The target is a DUF1801 domain-containing protein from Rhodobacterales. The site addressed by the nanobody spans several strands, their neighbouring loops and a short stretch of helix.

Target sequence: MRTLIKSVAQADPTIGSVREERAWGQPSFRTPHKGIGTAVRLGRSKSGIPHLYVHCQTTLIADFRAKWGDDFAYDGNRGLAVTDPNDPRIADFIHSVLSYRLR

Starting nanobody: QVQLQESGGGLVQAGGSLRLSCAASGSIDSIGAMGWYRQAPGKEREFVAGILDEDFTIYADSVKGRFTISRDNDTVYLQMNSLKPEDTAVYYCAAQLRDNLDLSDEYLYWGQGTQVTVSS

Folding the sequences together gives this model.
Amino acid sequence: MRTLIKSVAQADPTIGSVREERAWGQPSFRTPHKGIGTAVRLGRSKSGIPHLYVHCQTTLIADFRAKWGDDFAYDGNRGLAVTDPNDPRIADFIHSVLSYRLR
Amino acid sequence: QVQLQESGGGLVQAGGSLRLSCAASGSIDSIGAMGWYRQAPGKEREFVAGILDEDFTIYADSVKGRFTISRDNDTVYLQMNSLKPEDTAVYYCAAQLRDNLDLSDEYLYWGQGTQVTVSS
């Protein structure tokens, strides 16, 4: 997952890179420049399923759910379950996070 | 503009329980997430538990099943059960503003800390 997040950033010159840090015990990746995107965190649900987490006050989960519905599982307005990290829609979600403030 | 004050620390025998409290004051309407970190002597501060809203809690693996975080408005609690000597540390309350979309640890507000000592 780290490799995918970094490659998504590198593939878009407007994003370029990510800063890896810790947020509430979770690995977190954000754009170094605040005006570009927001942070995505790596975590697991209570049942141990890998998730991508974002701040619940963003529209990121709601927008993704509006496009893809029940093709994915969600944790409120903050979590996207990742059962297939090779699904290109996962990379698209990460790109939406890292470009969030450009929209 | 946010102040945090921990209470409820103390000395307890292994297998015992403590309940920590942390009261926030100041610009409390702006607080989003709250939680607990701890620091043992000679070690780096480590995450213990966080509550980002009523339905979203995060626990360090070392405390899962033994500790429970809860929140009532501007006060966060940590119920610590089945305490071990390894839990001995200064426990710090932490808070994050609601509008900090990045949730980075470098933007946390910190309390003064409360000592928890677990004797064997």

Residues are numbered sequentially along each chain, not by an antibody scheme. All structures and binding changes described here are computed predictions, not experimental observations.

In the starting model, target Trp24 was surrounded by binder Ala33, Tyr37, Phe47, Leu52, Ala94, Gln96, Leu103 and Leu108. CDR2 met target Tyr53 and Arg78, while CDR3 reached from target His55 to Arg19. Each variant was built on the parent sequence, meaning the best design up to that point, and compared with it. All mutations were in the binder.

The first variant combined Met34 to Leu in CDR1 with Phe56 to Arg in CDR2, and it ranked worse. Position 34 only grazed target Trp24 with either side chain. Phe56 had packed against target Tyr53 and Arg78. Arginine kept the Arg78 contact and hydrogen-bonded to target Tyr53 and the Arg44 backbone, but its positive charge lay near target Arg41, which may have outweighed those bonds.

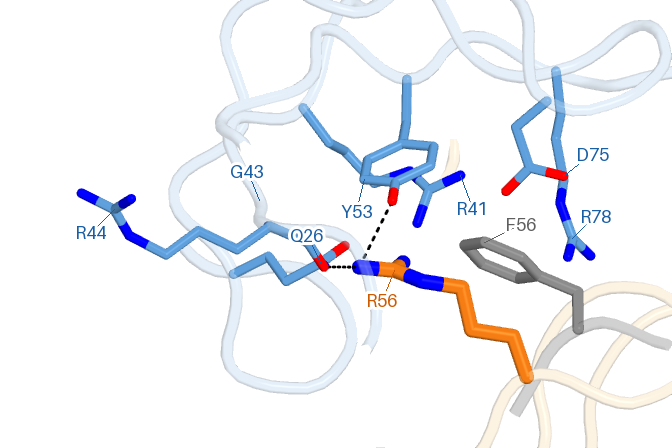
Phe56 to Arg, with the old side chain gray, the new one orange, and target residues including Arg41, Tyr53 and Arg78 blue. Only one of the repeated predictions is pictured each time, with dashes for its possible hydrogen bonds; some don't hold up in repeat predictions, and the text doesn't count them.

With Ala33 to Tyr in CDR1 and Arg98 to Thr in CDR3, predicted affinity fell sharply. Ala33 had rested on target Trp24, and Arg98 had contacted target His55 and Gln57. No reliable bound structure emerged. Tyrosine may be too bulky beside the tryptophan, although either mutation could be responsible.

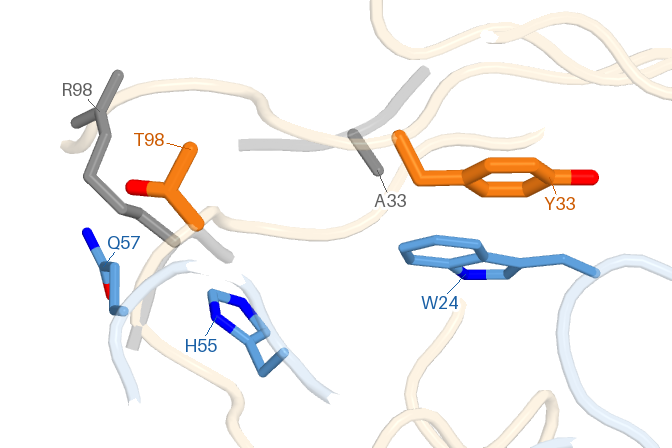
Ala33 to Tyr and Arg98 to Thr, with target Trp24, His55 and Gln57.

Asp105 to Glu in CDR3 left computed binding about the same. Aspartate had hydrogen-bonded to the backbone of target Arg22 and Trp24, whereas the longer glutamate held no steady contact. Those bonds therefore appeared dispensable.

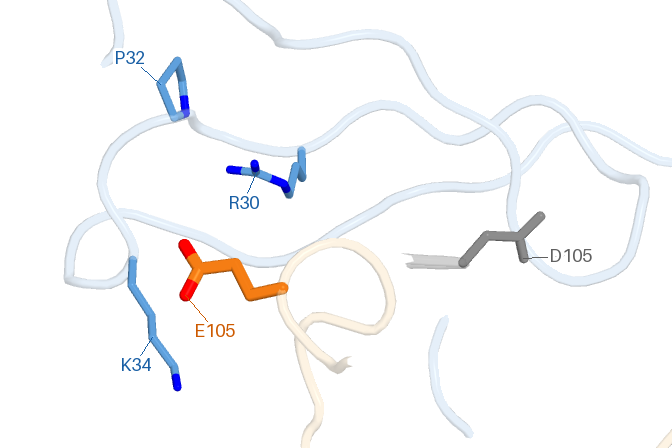
Asp105 to Glu, with the parent overlaid on the new pose near target Arg30, Pro32 and Lys34.

Ala94 to Ser with Leu103 to Asn, both in CDR3, was predicted to weaken binding greatly. Both original residues had packed against target Trp24, and Leu103 also met target Arg41 and His55. The variant could not be placed confidently, perhaps because two polar replacements made a poorer pocket for the tryptophan.

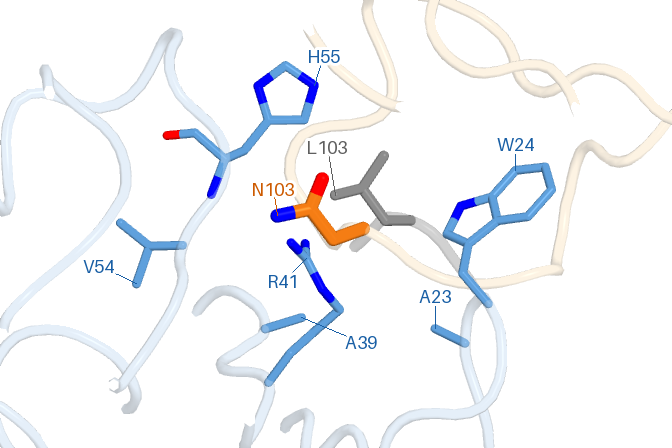
Leu103 to Asn among target Trp24, Arg41 and His55.

When Phe56 to Arg was paired with Asp105 to Gly, computed binding went down. Arg56 again lay near the like charge of target Arg41, and Gly105 only brushed target Glu21. The nanobody shifted, and its Leu101 lost contacts with target Thr38 and His55. Both repulsion and a more flexible CDR3 may have contributed.

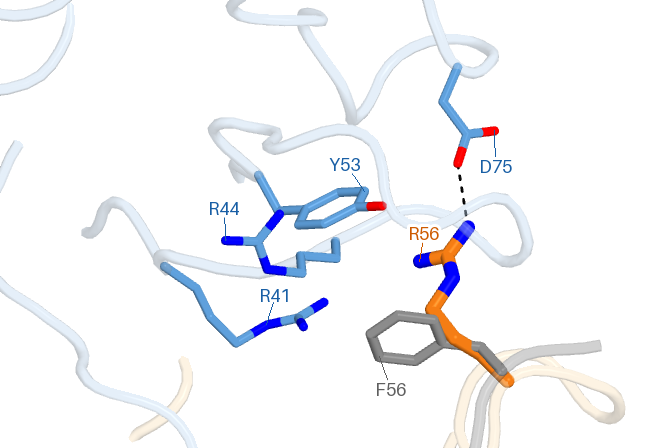
Phe56 to Arg, with the parent overlaid on the new pose near target Arg41 and Tyr53.

A variant with Asp99 to Asn and Glu106 to Gln in CDR3 ranked level with the parent sequence. Position 99 stayed at the fringe, by target Gln57. Glu106 had formed salt bridges with target Arg19 and Arg30 while lying close to the negative target Glu21. Glutamine instead hydrogen-bonded to Glu21, so lost attraction and relieved repulsion may have cancelled.

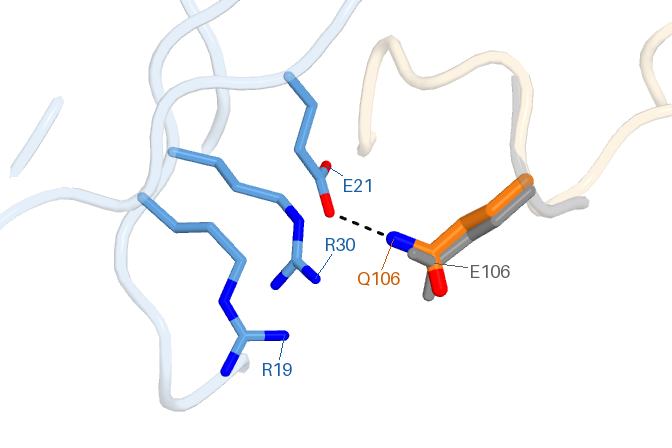
Glu106 to Gln beside target Arg19, Glu21 and Arg30.

Gly35 to Asn in CDR1 together with Asp102 to Glu in CDR3 ranked far worse. Gly35 had lightly touched target Trp24, while Asp102 had packed against target Arg30 and hydrogen-bonded to target Thr38. Either larger side chain might have fitted poorly, but there was no dependable structure to show this.

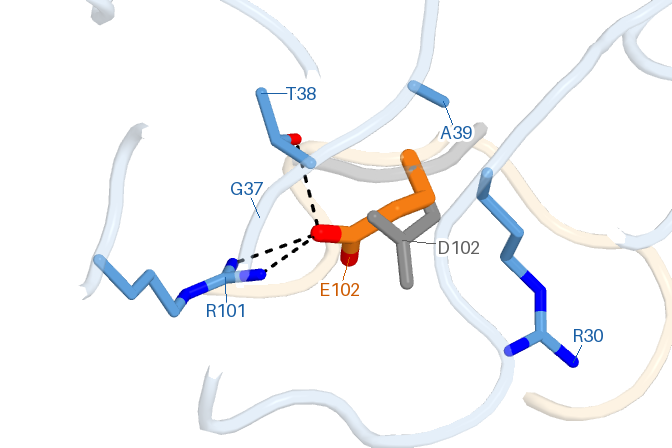
Asp102 to Glu near target Arg30, Thr38 and Arg101.

Changing Leu52 to Asp in CDR2 and Leu101 to Trp in CDR3 sent computed binding steeply down. Leu52 had covered target Trp24 and Arg78, and Leu101 had lain against target His55 and Thr58. The new binding geometry was uncertain. A charge beside the target's tryptophan and excess bulk in CDR3 were both plausible causes.

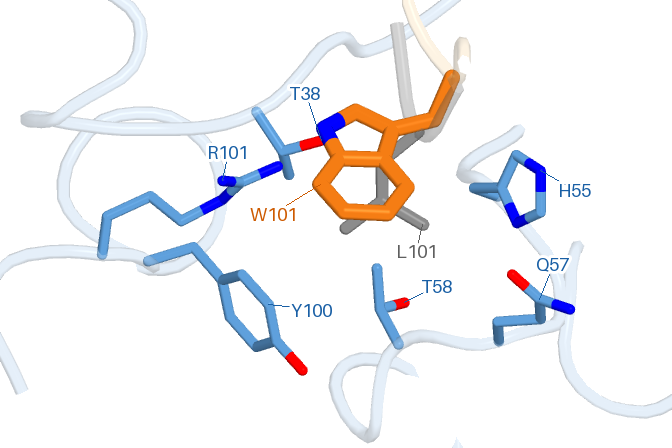
Leu101 to Trp near target Thr38, His55 and Thr58.

Gly35 to Trp plus Phe56 to Tyr brought a large fall in predicted affinity. No trustworthy complex was obtained. Tyrosine added only a hydroxyl near target Tyr53, so the large ring replacing glycine beside target Trp24 was the likelier problem, though it was not tested alone.

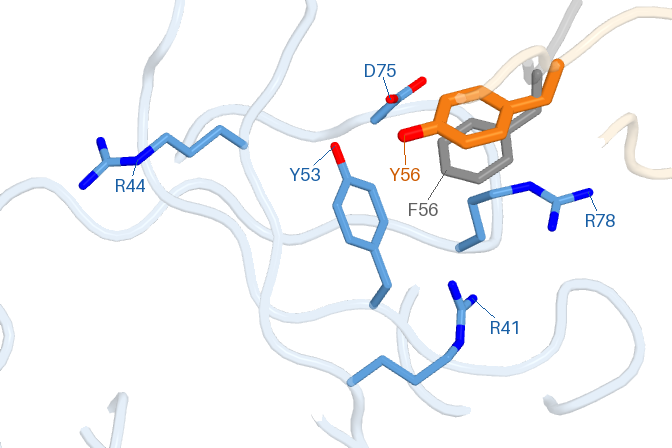
Phe56 to Tyr, overlaid on the parent's pose near target Tyr53, Asp75 and Arg78.

Leu52 to Glu with Ser104 to Arg in CDR3 was predicted to weaken binding. Glu52 gained salt bridges with target Arg41 and Arg78 but gave up the packing on target Trp24. Arg104 lost serine's hydrogen bond to target Glu21 and pressed against the positive target Arg30, whose salt bridge with binder Glu106 disappeared. The new charge pairs apparently did not repay these losses.

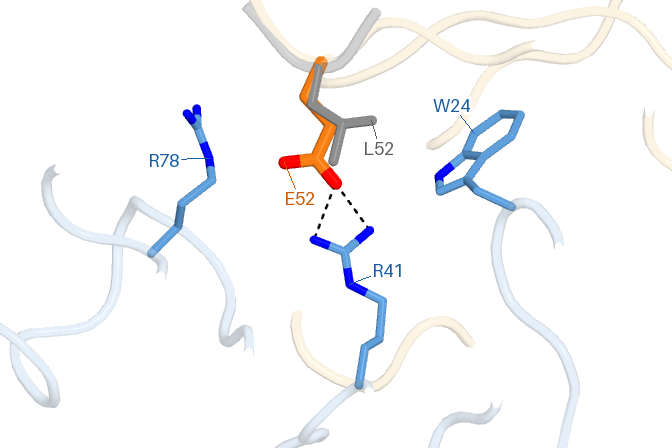
Leu52 to Glu with target Trp24, Arg41 and Arg78.

Phe56 to Leu made little difference to predicted affinity. Leucine still packed against target Tyr53 and Arg78, suggesting that an aromatic ring was unnecessary. Binder Asp55 gained a salt bridge with target Arg78, while binder Leu101 lost contact with target Thr58.

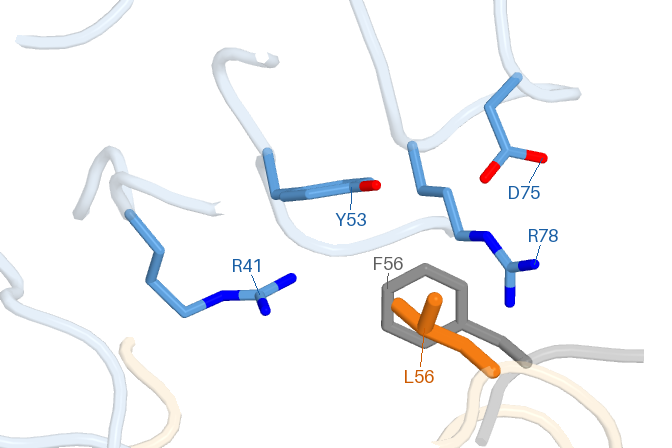
Phe56 to Leu beside target Tyr53 and Arg78.

Phe56 to Met was predicted to strengthen binding, and this variant replaced the starting design as the parent sequence. Methionine also packed against target Tyr53 and Arg78, and the salt bridge from binder Asp55 appeared again. Since leucine had achieved both, they did not explain the gain. The flexible, unbranched side chain may simply have fitted better.

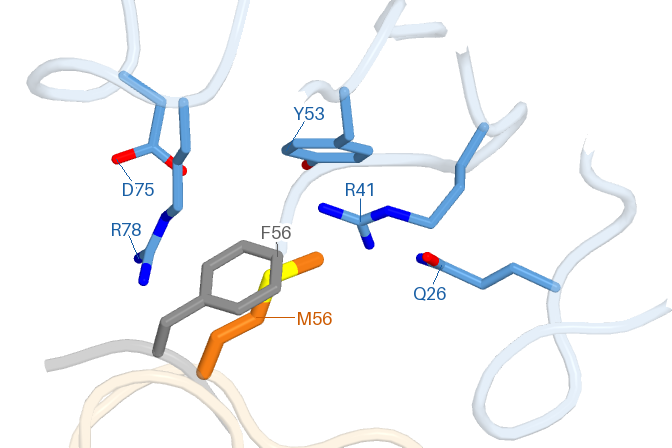
Phe56 to Met beside target Gln26, Tyr53 and Arg78.

Adding Leu52 to Ile and Thr57 to Ile in CDR2 raised predicted affinity, and both were carried forward. Ile52 preserved the hydrophobic contact with target Trp24, and position 57 had no steady contact before or after. Binder Asp53 gained packing on target His55 and hydrogen bonds to target Cys56 and Arg78. The pair may have adjusted the loop, but neither mutation could be credited alone.

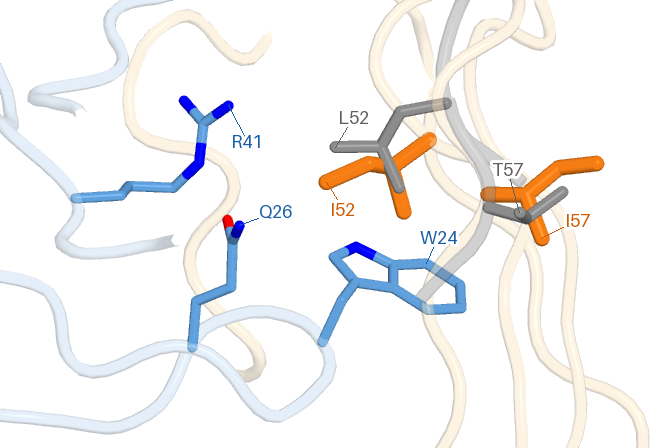
Leu52 to Ile and Thr57 to Ile, with target Trp24, Gln26 and Arg41.

Gly32 to Tyr in CDR1 ranked worse and was not kept. Where glycine had made no lasting contact, tyrosine packed against target His55 and Cys56. However, binder Asp53 lost its newly acquired contacts, suggesting that the two residues competed for the same patch.

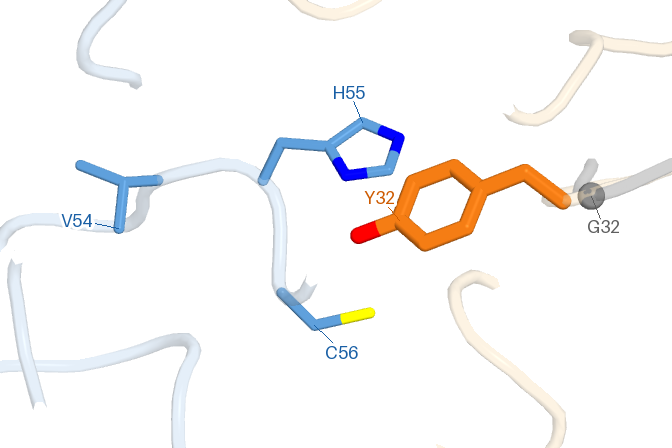
Gly32 to Tyr with target Val54, His55 and Cys56.

With Gly32 to Tyr and Leu103 to Thr together, computed binding went up, and both entered the parent sequence. Tyr32 again took over target His55 and Cys56 from binder Asp53. The smaller Thr103 still packed against target Arg41 but no longer against target Trp24 or His55, and binder Asn100 gained a backbone hydrogen bond to His55. Comparison with tyrosine alone pointed to threonine as the deciding change, perhaps by easing crowding around the histidine. It was never tested without Tyr32.

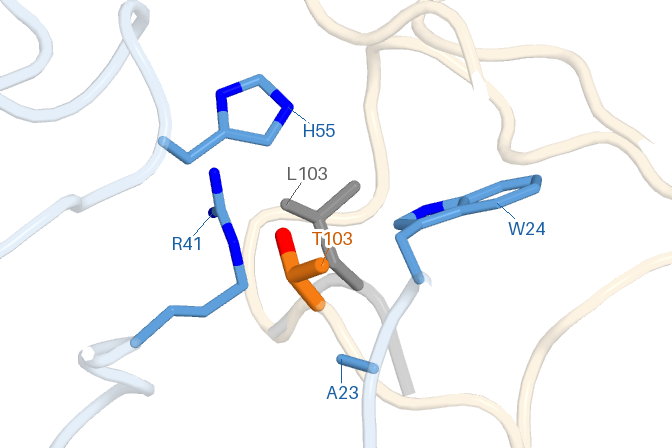
Leu103 to Thr among target Trp24, Arg41 and His55.

Met56 to Glu with Asp102 to Ile lowered predicted affinity greatly. Glu56 retained its packing and formed salt bridges with target Arg41 and Arg78. Ile102 touched target Lys34 but lost aspartate's hydrogen bond to target Thr38 and salt bridge with target Arg101. Those losses, or the cost of stripping water from glutamate, may have dominated.

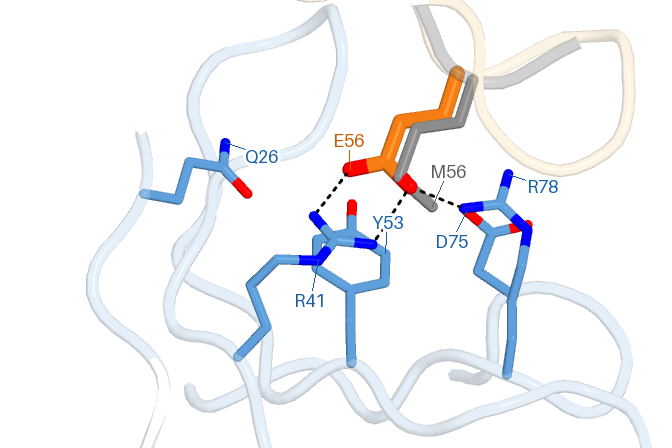
Met56 to Glu near target Arg41, Tyr53 and Arg78.

The best design overall carried Gly32 to Tyr, Leu52 to Ile, Phe56 to Met, Thr57 to Ile and Leu103 to Thr. It ranked far better than the start, with a confidently predicted interface.

Final sequence: QVQLQESGGGLVQAGGSLRLSCAASGSIDSIYAMGWYRQAPGKEREFVAGIIDEDMIIYADSVKGRFTISRDNDTVYLQMNSLKPEDTAVYYCAAQLRDNLDTSDEYLYWGQGTQVTVSS

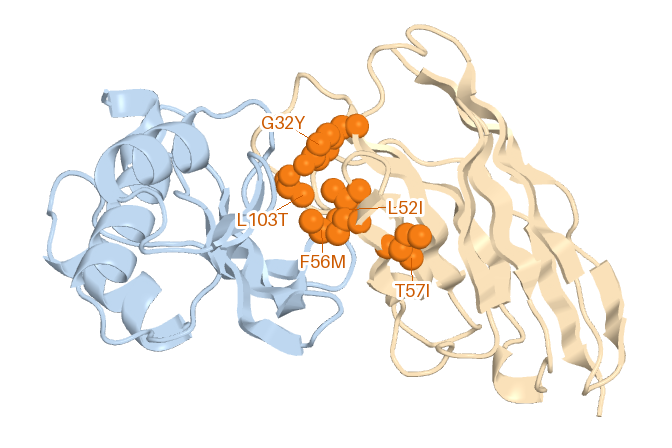
The final complex, with the target pale blue, the binder pale orange and the mutated side chains as orange spheres.

For this target, the predictions favor a largely hydrophobic pocket around its Trp24, built from binder Ala33, Tyr37, Phe47, Ile52, Ala94, Gln96 and Leu108. Binder positions 33, 35 and 94 seem best kept small, although that evidence came from paired mutations. Against target Tyr53 and Arg78, a flexible nonpolar side chain such as Met56 is preferred, with binder Asp53 and Asp55 supplying the salt bridges. Near target His55, binder Tyr32 is favored when accompanied by the smaller Thr103. In CDR3, the predictions support retaining Leu101, Asp102 and Ser104, while positions 99, 105 and 106 tolerate conservative changes. Charged residues at binder positions 52 and 56 are best avoided: every variant carrying one, always alongside a second mutation, ranked worse, even when new salt bridges formed.